# Reading a Nanobody Interface on Dihydroneopterin Aldolase

The target is 7,8-dihydroneopterin aldolase from Opitutaceae, an enzyme of folate biosynthesis; the binder is a nanobody. The site poses a mixed chemical problem. Acidic E63 and E66 lie among basic R62, K71, R79 and R83, with aromatic Y13 and Y15 and a small stretch, G67 and A68, beside them. A binder must match charges of both signs while fitting closely against residues that offer little side chain.

Every structure and every change in binding described here comes from a prediction model, and nothing has been measured in the laboratory. Residues are numbered sequentially along each chain, not by an antibody scheme.

Target sequence: MNARIHLRNMAFYGYHGHLTAENALGQRFQIDLTLTTDIARATKTDDLADTVDYVNIYAMCREVVEGAHVKLLETLAGRIMDRVLADFASVQKVEITIRKPSVPLPGVLDHVSLETSKSRE

Starting nanobody: QVKLEESGGGLVQAGGSLRLSCAASGSTSGLSYTGWFRQAPGKEREFVADIFLSSGTTYYADSVKGRFTIYRDNYKNTVYLQMNSLKPEDTAVYYCNAGDRELRQRYWGQGTQVTVSS

Backbone model:
């Protein structure tokens, strides 16, 4: 029995980017996660230990985004997806979107985003 | 508010090992992570590794995975980078970095030179 658990628009301040100015000044990053997880045990036990605790997912995302900076959104996404799969054994697939609403480019747009996913192998 | 002091750099032959230390002093109770960056001549500063002080979780650049290990001494406010199987490509100034998320403040050390001769 699989379910999709969504955490939407988690916003954190980080210093990721390939420009020196981004690494110095920082900016807000917005994260969506969708977790495909097996809930069969939790539906029978009614035990928080048998499901994905979204408080812990949120705290992990905050920790990663507010850590040492990386250059690429792909790297940041990979870290979060790897951490989800390592820490939450019931998660079979993690989908992530990372948005940069204040991206430093010469132009006007709402945001740049990266969307990707990773399945347990 | 926080001072970071690196030590342990030096000259080493390829295949050798070094251990870098980053000692934090001052108002350190708010630090959320400590990590290492490096900068080779003519190149941009790049991420090497970090450790999160609450969870103990570590991340490594692909170029150092399996060779470098970051760890913390819980009692000394010191983070170490054990660097094994060193290559000439690892030659750089290594900078300690730490962040306090509540203050939105990041701190940098002055850097320590690592030189790997072939």
């Amino acid at each position: 029995m699989n379910a999709r658990i969504h955490l939407r628009n988690m916003a954190f301040y980080g210093y990721h980017g390939h420009l020196t100015a981004e690494n110095a000044l920082g900016q807000r990053f917005q994260i969506d996660l969708t977790l495909t997880t097996d809930i069969a045990r939790a539906t029978k036990t009614d035990d928080l230990a048998d499901t994905v605790d979204y408080v812990n997912i949120y705290a992990m995302c905050r920790e990663v985004v507010e850590g040492a900076h990386v250059k690429l959104l792909e790297t940041l996404a990979g870290r979060i997806m790897d951490r989800v799969l390592a820490d939450f054994a019931s998660v079979q697939k993690v989908e992530i979107t990372i948005r940069k609403p204040s991206v430093p480019l010469p132009g006007v747009l709402d945001h740049v985003s990266l969307e990707t996913s990773k399945s347990r192998e | 508010q926080v001072k970071l002091e690196e030590s342990g750099g030096g000259l080493v032959q390829a295949g050798g090992s070094l251990r870098l230390s980053c000692a934090a002093s001052g108002s350190t109770s708010g630090l959320s992570y400590t990590g290492w960056f490096r900068q080779a001549p003519g190149k941009e500063r790049e991420f090497v590794a970090d450790i999160f002080l609450s969870s103990g979780t570590t991340y490594y650049a692909d170029s150092v995975k399996g060779r470098f290990t970051i760890y913390r001494d819980n009692y000394k406010n010191t983070v170490y980078l054990q660097m094994n199987s060193l290559k000439p490509e690892d030659t750089a100034v290594y900078y300690c970095n730490a962040g306090d998320r509540e203050l939105r403040q990041r701190y940098w050390g002055q850097g320590t030179q690592v030189t790997v001769s072939s």

In the starting model, Y33 in CDR1 lies against target E66, G67 and A68. CDR2 supplies D50, which hydrogen-bonds to the backbone of A68, along with F52, S55, T57 and Y59. CDR3 supplies R101, R104 and R106. Framework residues F37, E44, F47 and W108 complete the contact. This design is the first incumbent.

## S55Y + R104S

The first candidate ranks far worse than the incumbent. In the incumbent, S55 in CDR2 hydrogen-bonds to target E63, while R104 in CDR3 packs against Y13 and its backbone bonds to Y15. With both replacements, the model finds no placement it trusts. Tyrosine's extra bulk at 55 may be hard to fit, but the pair cannot be separated.

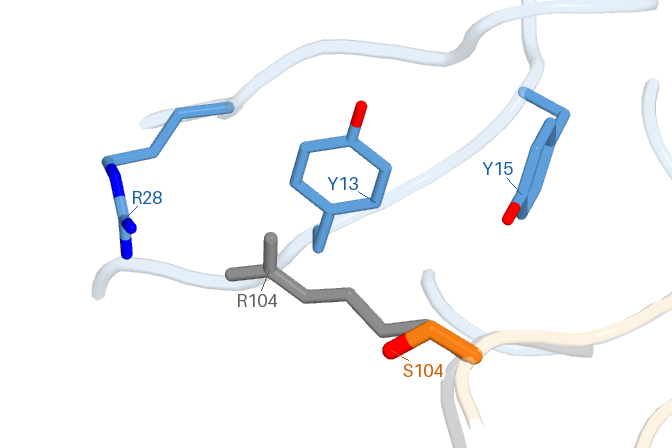
R104S in close-up, with the old side chain gray, the new one orange and target residues Y13, Y15 and R28 blue. These views use one predicted model apiece and draw its polar contacts as dashes; the discussion ignores those that don't recur across predictions.

## D50Y

By the score, this candidate is far inferior. D50, in CDR2, is a small acid that touches A68 and hydrogen-bonds to its backbone. Tyrosine there leaves the model without a reliable pose. A likely reason is that a large, uncharged ring cannot stand in for a compact acid.

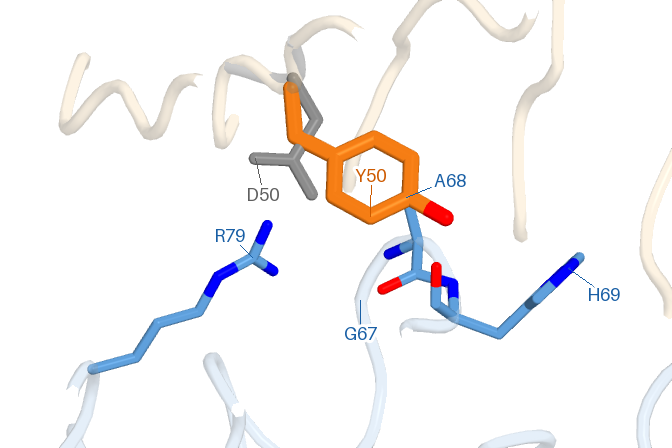
D50Y laid onto the earlier design's pose, near target residues G67, A68, H69 and R79.

## Y33W + R106W

Binding is predicted to diminish greatly with these two tryptophans. Y33 covers E66, G67 and A68 from CDR1; R106, in CDR3, packs on Y15 and hydrogen-bonds to H69 and the backbone of N23. No dependable pose emerges for the double change. Tryptophan lacks arginine's charge, which may matter at 106, though either replacement could be responsible.

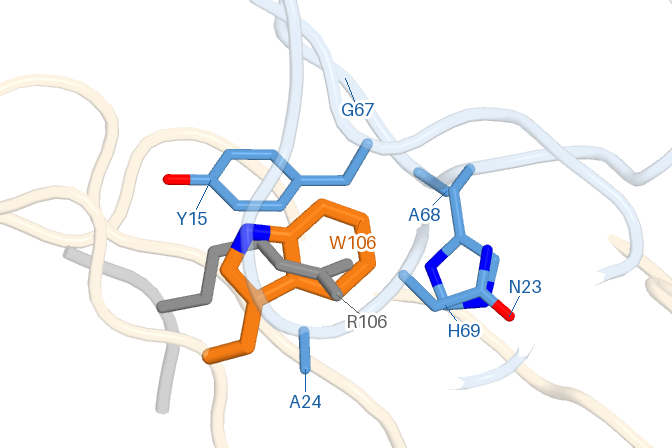
R106W in close-up, with target residues Y15, N23, A24, G67, A68 and H69.

## R101K

This candidate ranks about level with the incumbent, which stays in place. R101 in CDR3 packs on R62 and E66, but its positive charge sits close to that of R62. Lysine makes only slight contact with the same two residues. It also keeps the positive charge, so the unfavorable pairing with R62 probably remains.

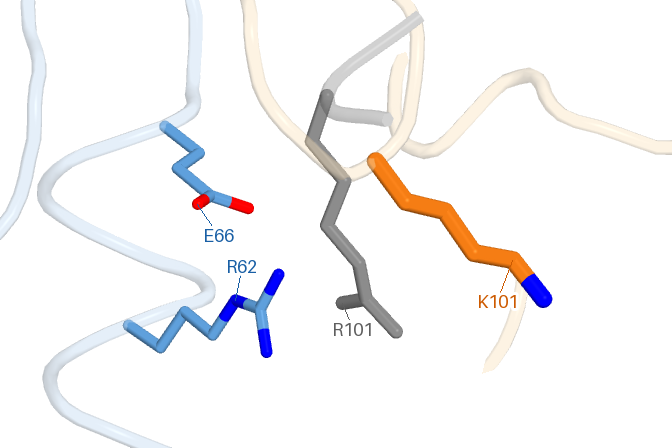
R101K in close-up, beside target residues R62 and E66.

## Y33H

Histidine at 33 is predicted to diminish binding, a plain loss rather than a collapse. It still packs on G67 and A68 and gains a hydrogen bond to the backbone of E66, but gives up tyrosine's packing against E66. The smaller ring probably covers less of the surface, and the new bond does not make up for it in the prediction.

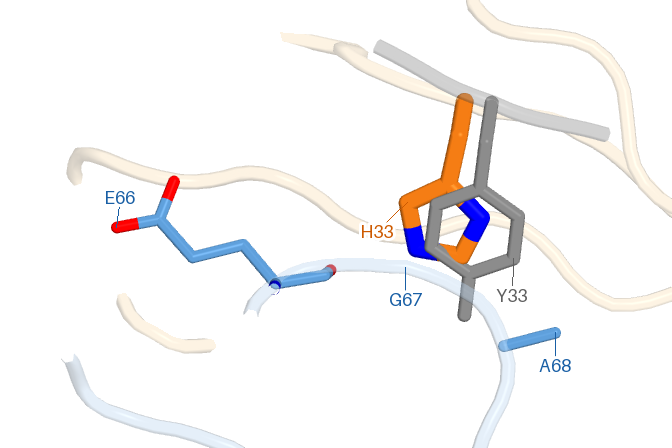
Y33H in close-up, with target residues E66, G67 and A68.

## R101D

This candidate is superior by the score and becomes the new incumbent, carrying D101 forward. The replacement reverses the charge at 101: where arginine faced R62 with like charge, aspartate forms a salt bridge with it. There is a cost, since D101 now sits near acidic E66. R106 also shifts, trading its hydrogen bonds to N23 and H69 for one to the backbone of E66. Opposite charges at R62 are the simplest explanation for the gain.

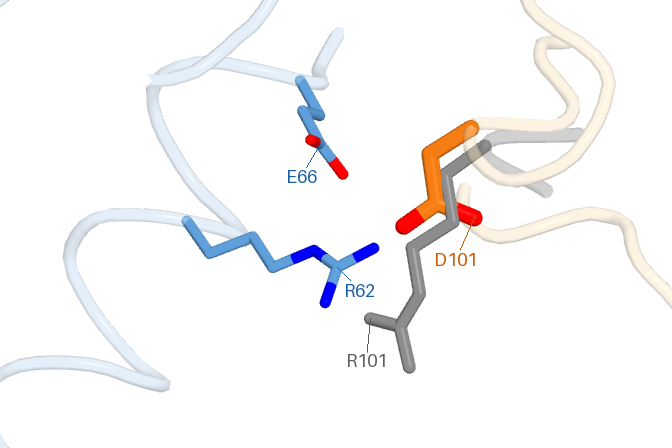
R101D in close-up, between target residues R62 and E66.

## Y33W + D50T

Paired, these replacements rank far worse. Y33 and D50 both contact A68 in the incumbent, D50 through a hydrogen bond to its backbone as well. The model gives no trustworthy pose for the variant. Threonine removes the acid at 50, a plausible source of trouble, but tryptophan at 33 changes at the same time.

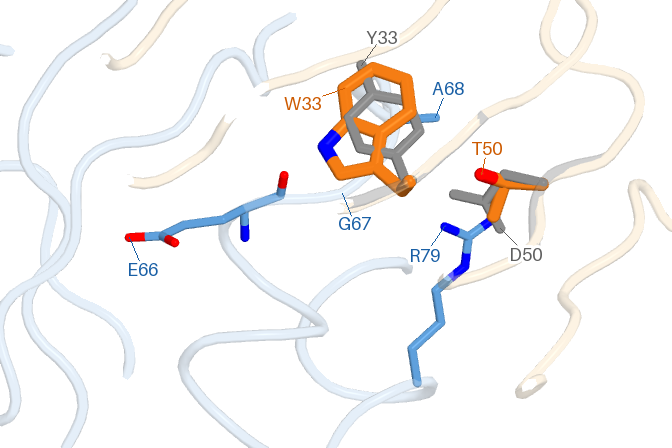
Y33W and D50T laid onto the earlier design's pose, near target residues E66, G67, A68 and R79.

## D50E + D101G

Together these replacements are predicted to boost binding, and both are carried into the new incumbent. E50 keeps the contact with A68 and the hydrogen bond to its backbone, and adds a salt bridge with R79; glutamate has the same charge as aspartate but a longer side chain. G101 gives up the salt bridge with R62 and also the like charge near E66, leaving only a faint contact there.

Elsewhere, R106 recovers its bonds to H69 and the backbone of N23, while T57 loses its bond to R83. The R79 salt bridge is an attractive explanation, but the two edits are never tested apart.

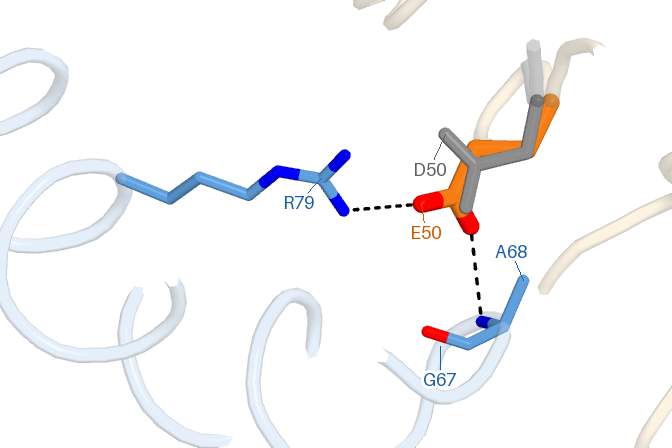
D50E in close-up, with target residues G67, A68 and R79.

## Y33L

Leucine at 33 makes the candidate far inferior by the score. Of tyrosine's three packing partners, only G67 remains. The disturbance spreads: E50 loses its salt bridge with R79, and R106 exchanges its bond to the backbone of N23 for one to that of E66. Leucine is greasy but lacks an aromatic ring, so it probably cannot cover this patch as tyrosine does.

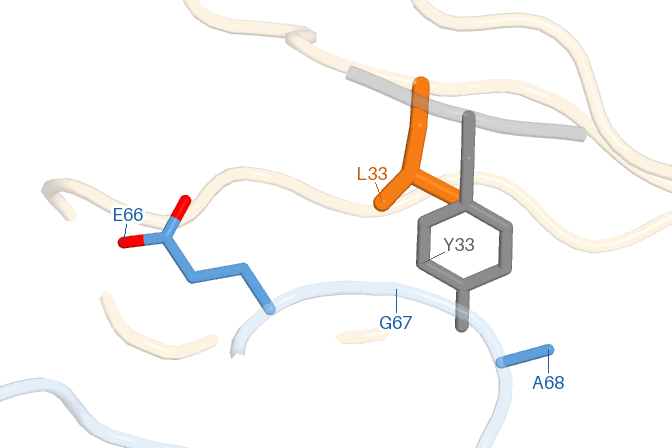
Y33L in close-up, with target residues E66, G67 and A68.

## G101N + R106G

Predicted binding falls sharply for this pair. N101 gains packing and hydrogen bonds with E66, yet G106 retains no steady contact with the target. The links from R106 to Y15, N23 and H69 all vanish, as does the R104 backbone bond to Y15. Glycine has no side chain to replace arginine's contacts, which probably outweighs what asparagine adds.

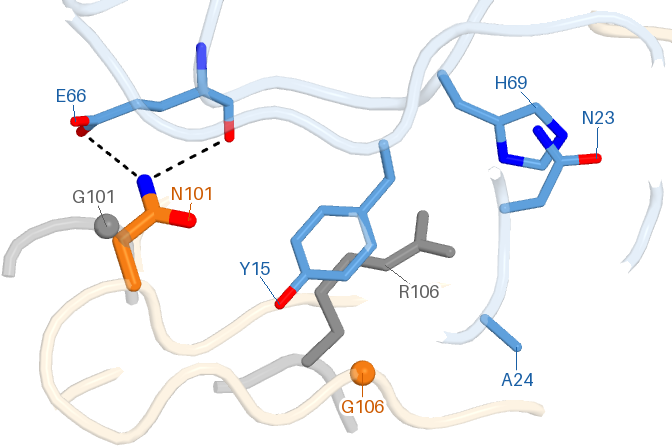
R106G and G101N in close-up, with target residues Y15, N23, A24, E66 and H69.

## Y33M + Y59W

This candidate, too, ranks far worse. M33 still packs on G67 and A68 but loses E66. In CDR2, W59 adds V64 and R83 to the R79 contact that Y59 already makes. R106 leaves N23 and H69 for the backbones of E66 and G67. The loss of an aromatic ring at 33 may contribute, but this pair alone cannot assign the blame.

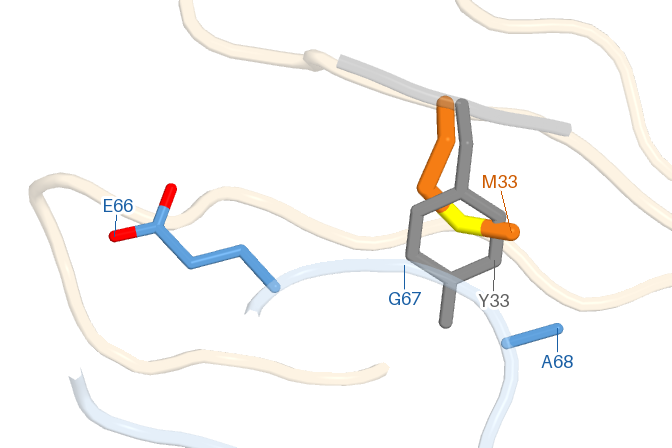
Y33M in close-up, with target residues E66, G67 and A68.

## G101Y + R106Q

Again the replacements are predicted to diminish binding by a wide margin. Y101 packs on Y13, Y15 and E66 and hydrogen-bonds to the backbone of G67. Q106 keeps its contact with Y15 and the bond to the backbone of N23, losing only the bond to H69. On paper, more is gained than lost, so the contacts do not explain the size of the drop.

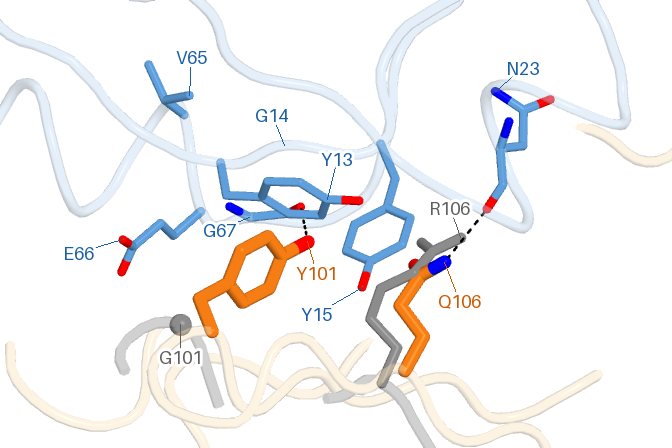
R106Q and G101Y in close-up, with target residues Y13, G14, Y15, N23, V65, E66 and G67.

## F52L

This single replacement in CDR2 is far inferior by the score. F52 packs on E63 and G67; L52 instead meets R83, leaving both original partners. Leucine is hydrophobic too, so greasiness alone seems insufficient here, and the flat aromatic ring probably matters.

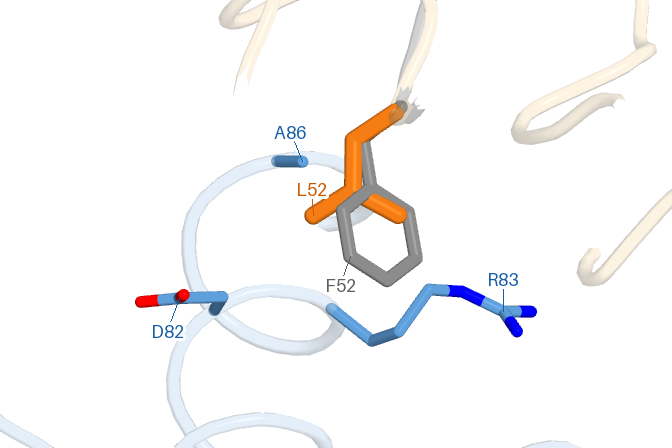
F52L with the old binder laid onto the new pose, near target residues D82, R83 and A86.

## Y33S + G101H

The candidate with these two replacements ranks far below the incumbent. S33 makes only marginal contact with G67 and A68, and none with E66. H101 packs on R62 and bonds to it through its own backbone, but the neighboring E102 loses its salt bridge with R62. Serine is probably too small to cover tyrosine's patch, though histidine may share the blame.

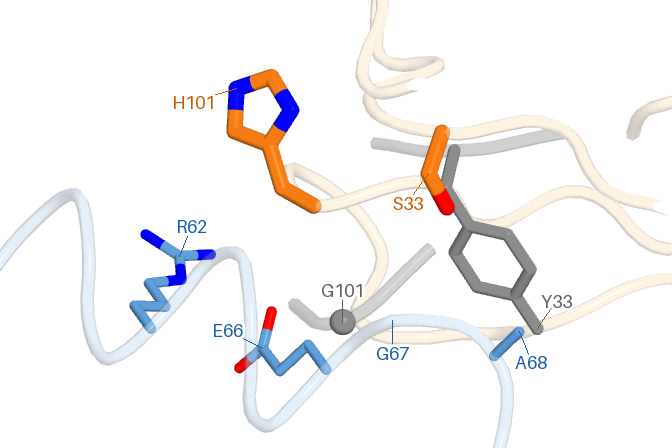
Y33S and G101H in close-up, with target residues R62, E66, G67 and A68.

## Y59W

Alone, tryptophan at 59 leaves the ranking essentially unchanged, and the incumbent stays. W59 keeps the contact with R79 and adds R83, while F52 loses its contact with G67. The gain and loss may roughly cancel. This also makes Y59W an unlikely main cause of the heavy loss seen beside Y33M.

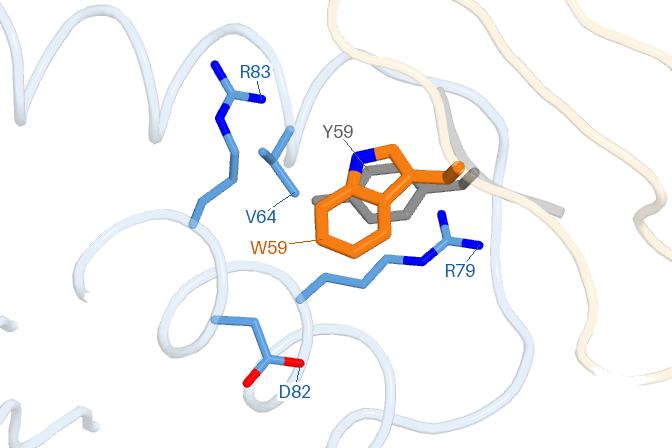
Y59W in close-up, with target residues V64, R79, D82 and R83.

## Y33L + R104K

Predicted binding is again greatly diminished, with no pose the model supports. R104 packs on Y13 and bonds to Y15 through its backbone. Lysine preserves the positive charge, but its own effect is hidden: Y33L is already heavily damaging by itself.

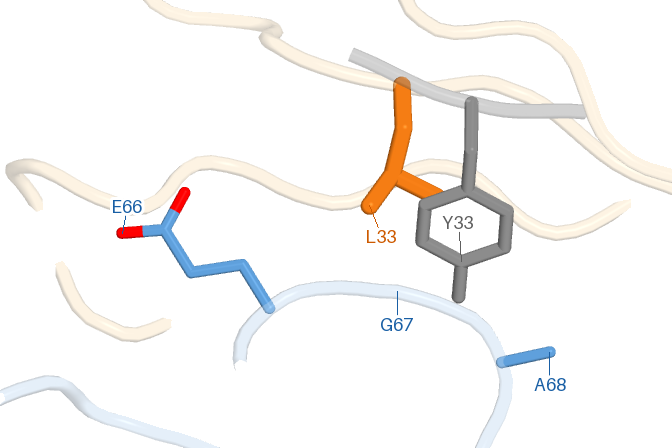
Y33L in close-up, with target residues E66, G67 and A68.

## N97W

Tryptophan at 97 ranks far worse. N97, in CDR3, makes only a slight contact with A68, whereas W97 packs on both G67 and A68. Y33 loses its own contact with A68 in the process. The bulky newcomer probably crowds the tyrosine on a patch with little room to share.

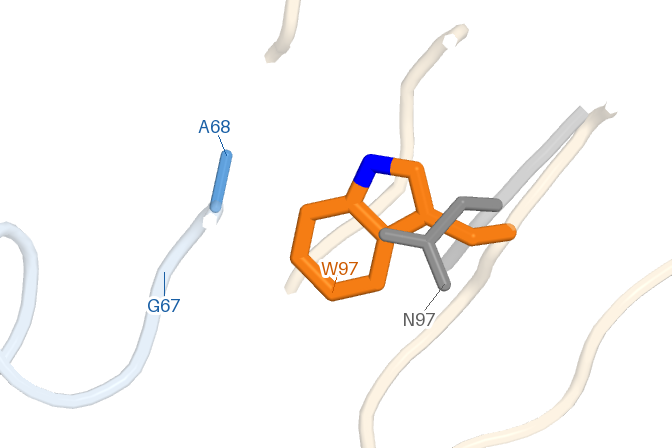
N97W in close-up, with target residues G67 and A68.

## The design that remains

The best design overall is the D50E + D101G candidate, which differs from the start by D50E and R101G. It is predicted to bind better than the starting nanobody, with a confident modelled interface.

Final nanobody: QVKLEESGGGLVQAGGSLRLSCAASGSTSGLSYTGWFRQAPGKEREFVAEIFLSSGTTYYADSVKGRFTIYRDNYKNTVYLQMNSLKPEDTAVYYCNAGDGELRQRYWGQGTQVTVSS

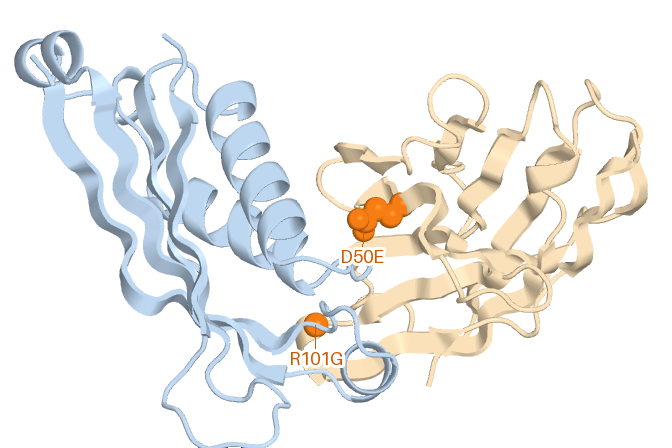
The whole final complex, with the target pale blue, the binder pale orange and the side chains that differ from the start as orange spheres.

## What this target wants from a binder

The predictions favor tyrosine at 33, lying over E66, G67 and A68. Histidine and leucine lose when tested alone, and every pair that changes this position fares badly. Phenylalanine at 52 also looks important, since leucine is a poor substitute. Position 59 is more forgiving, accepting tyrosine or tryptophan.

At 50, an acid suits the A68 backbone, and glutamate can also reach R79; tyrosine is strongly disfavored, and threonine fails in a pair. At 101, aspartate improves on arginine, while glycine works alongside E50. Larger residues there fail only in pairs, so their own effects remain open.

Arginine at 106 links Y15, N23 and H69, and keeping it is the cautious choice, although its replacements were never tested alone. The same caution applies to R104 and S55. Above all, the predictions advise against crowding G67 and A68: additional bulk at 97 costs more than its new contacts repay.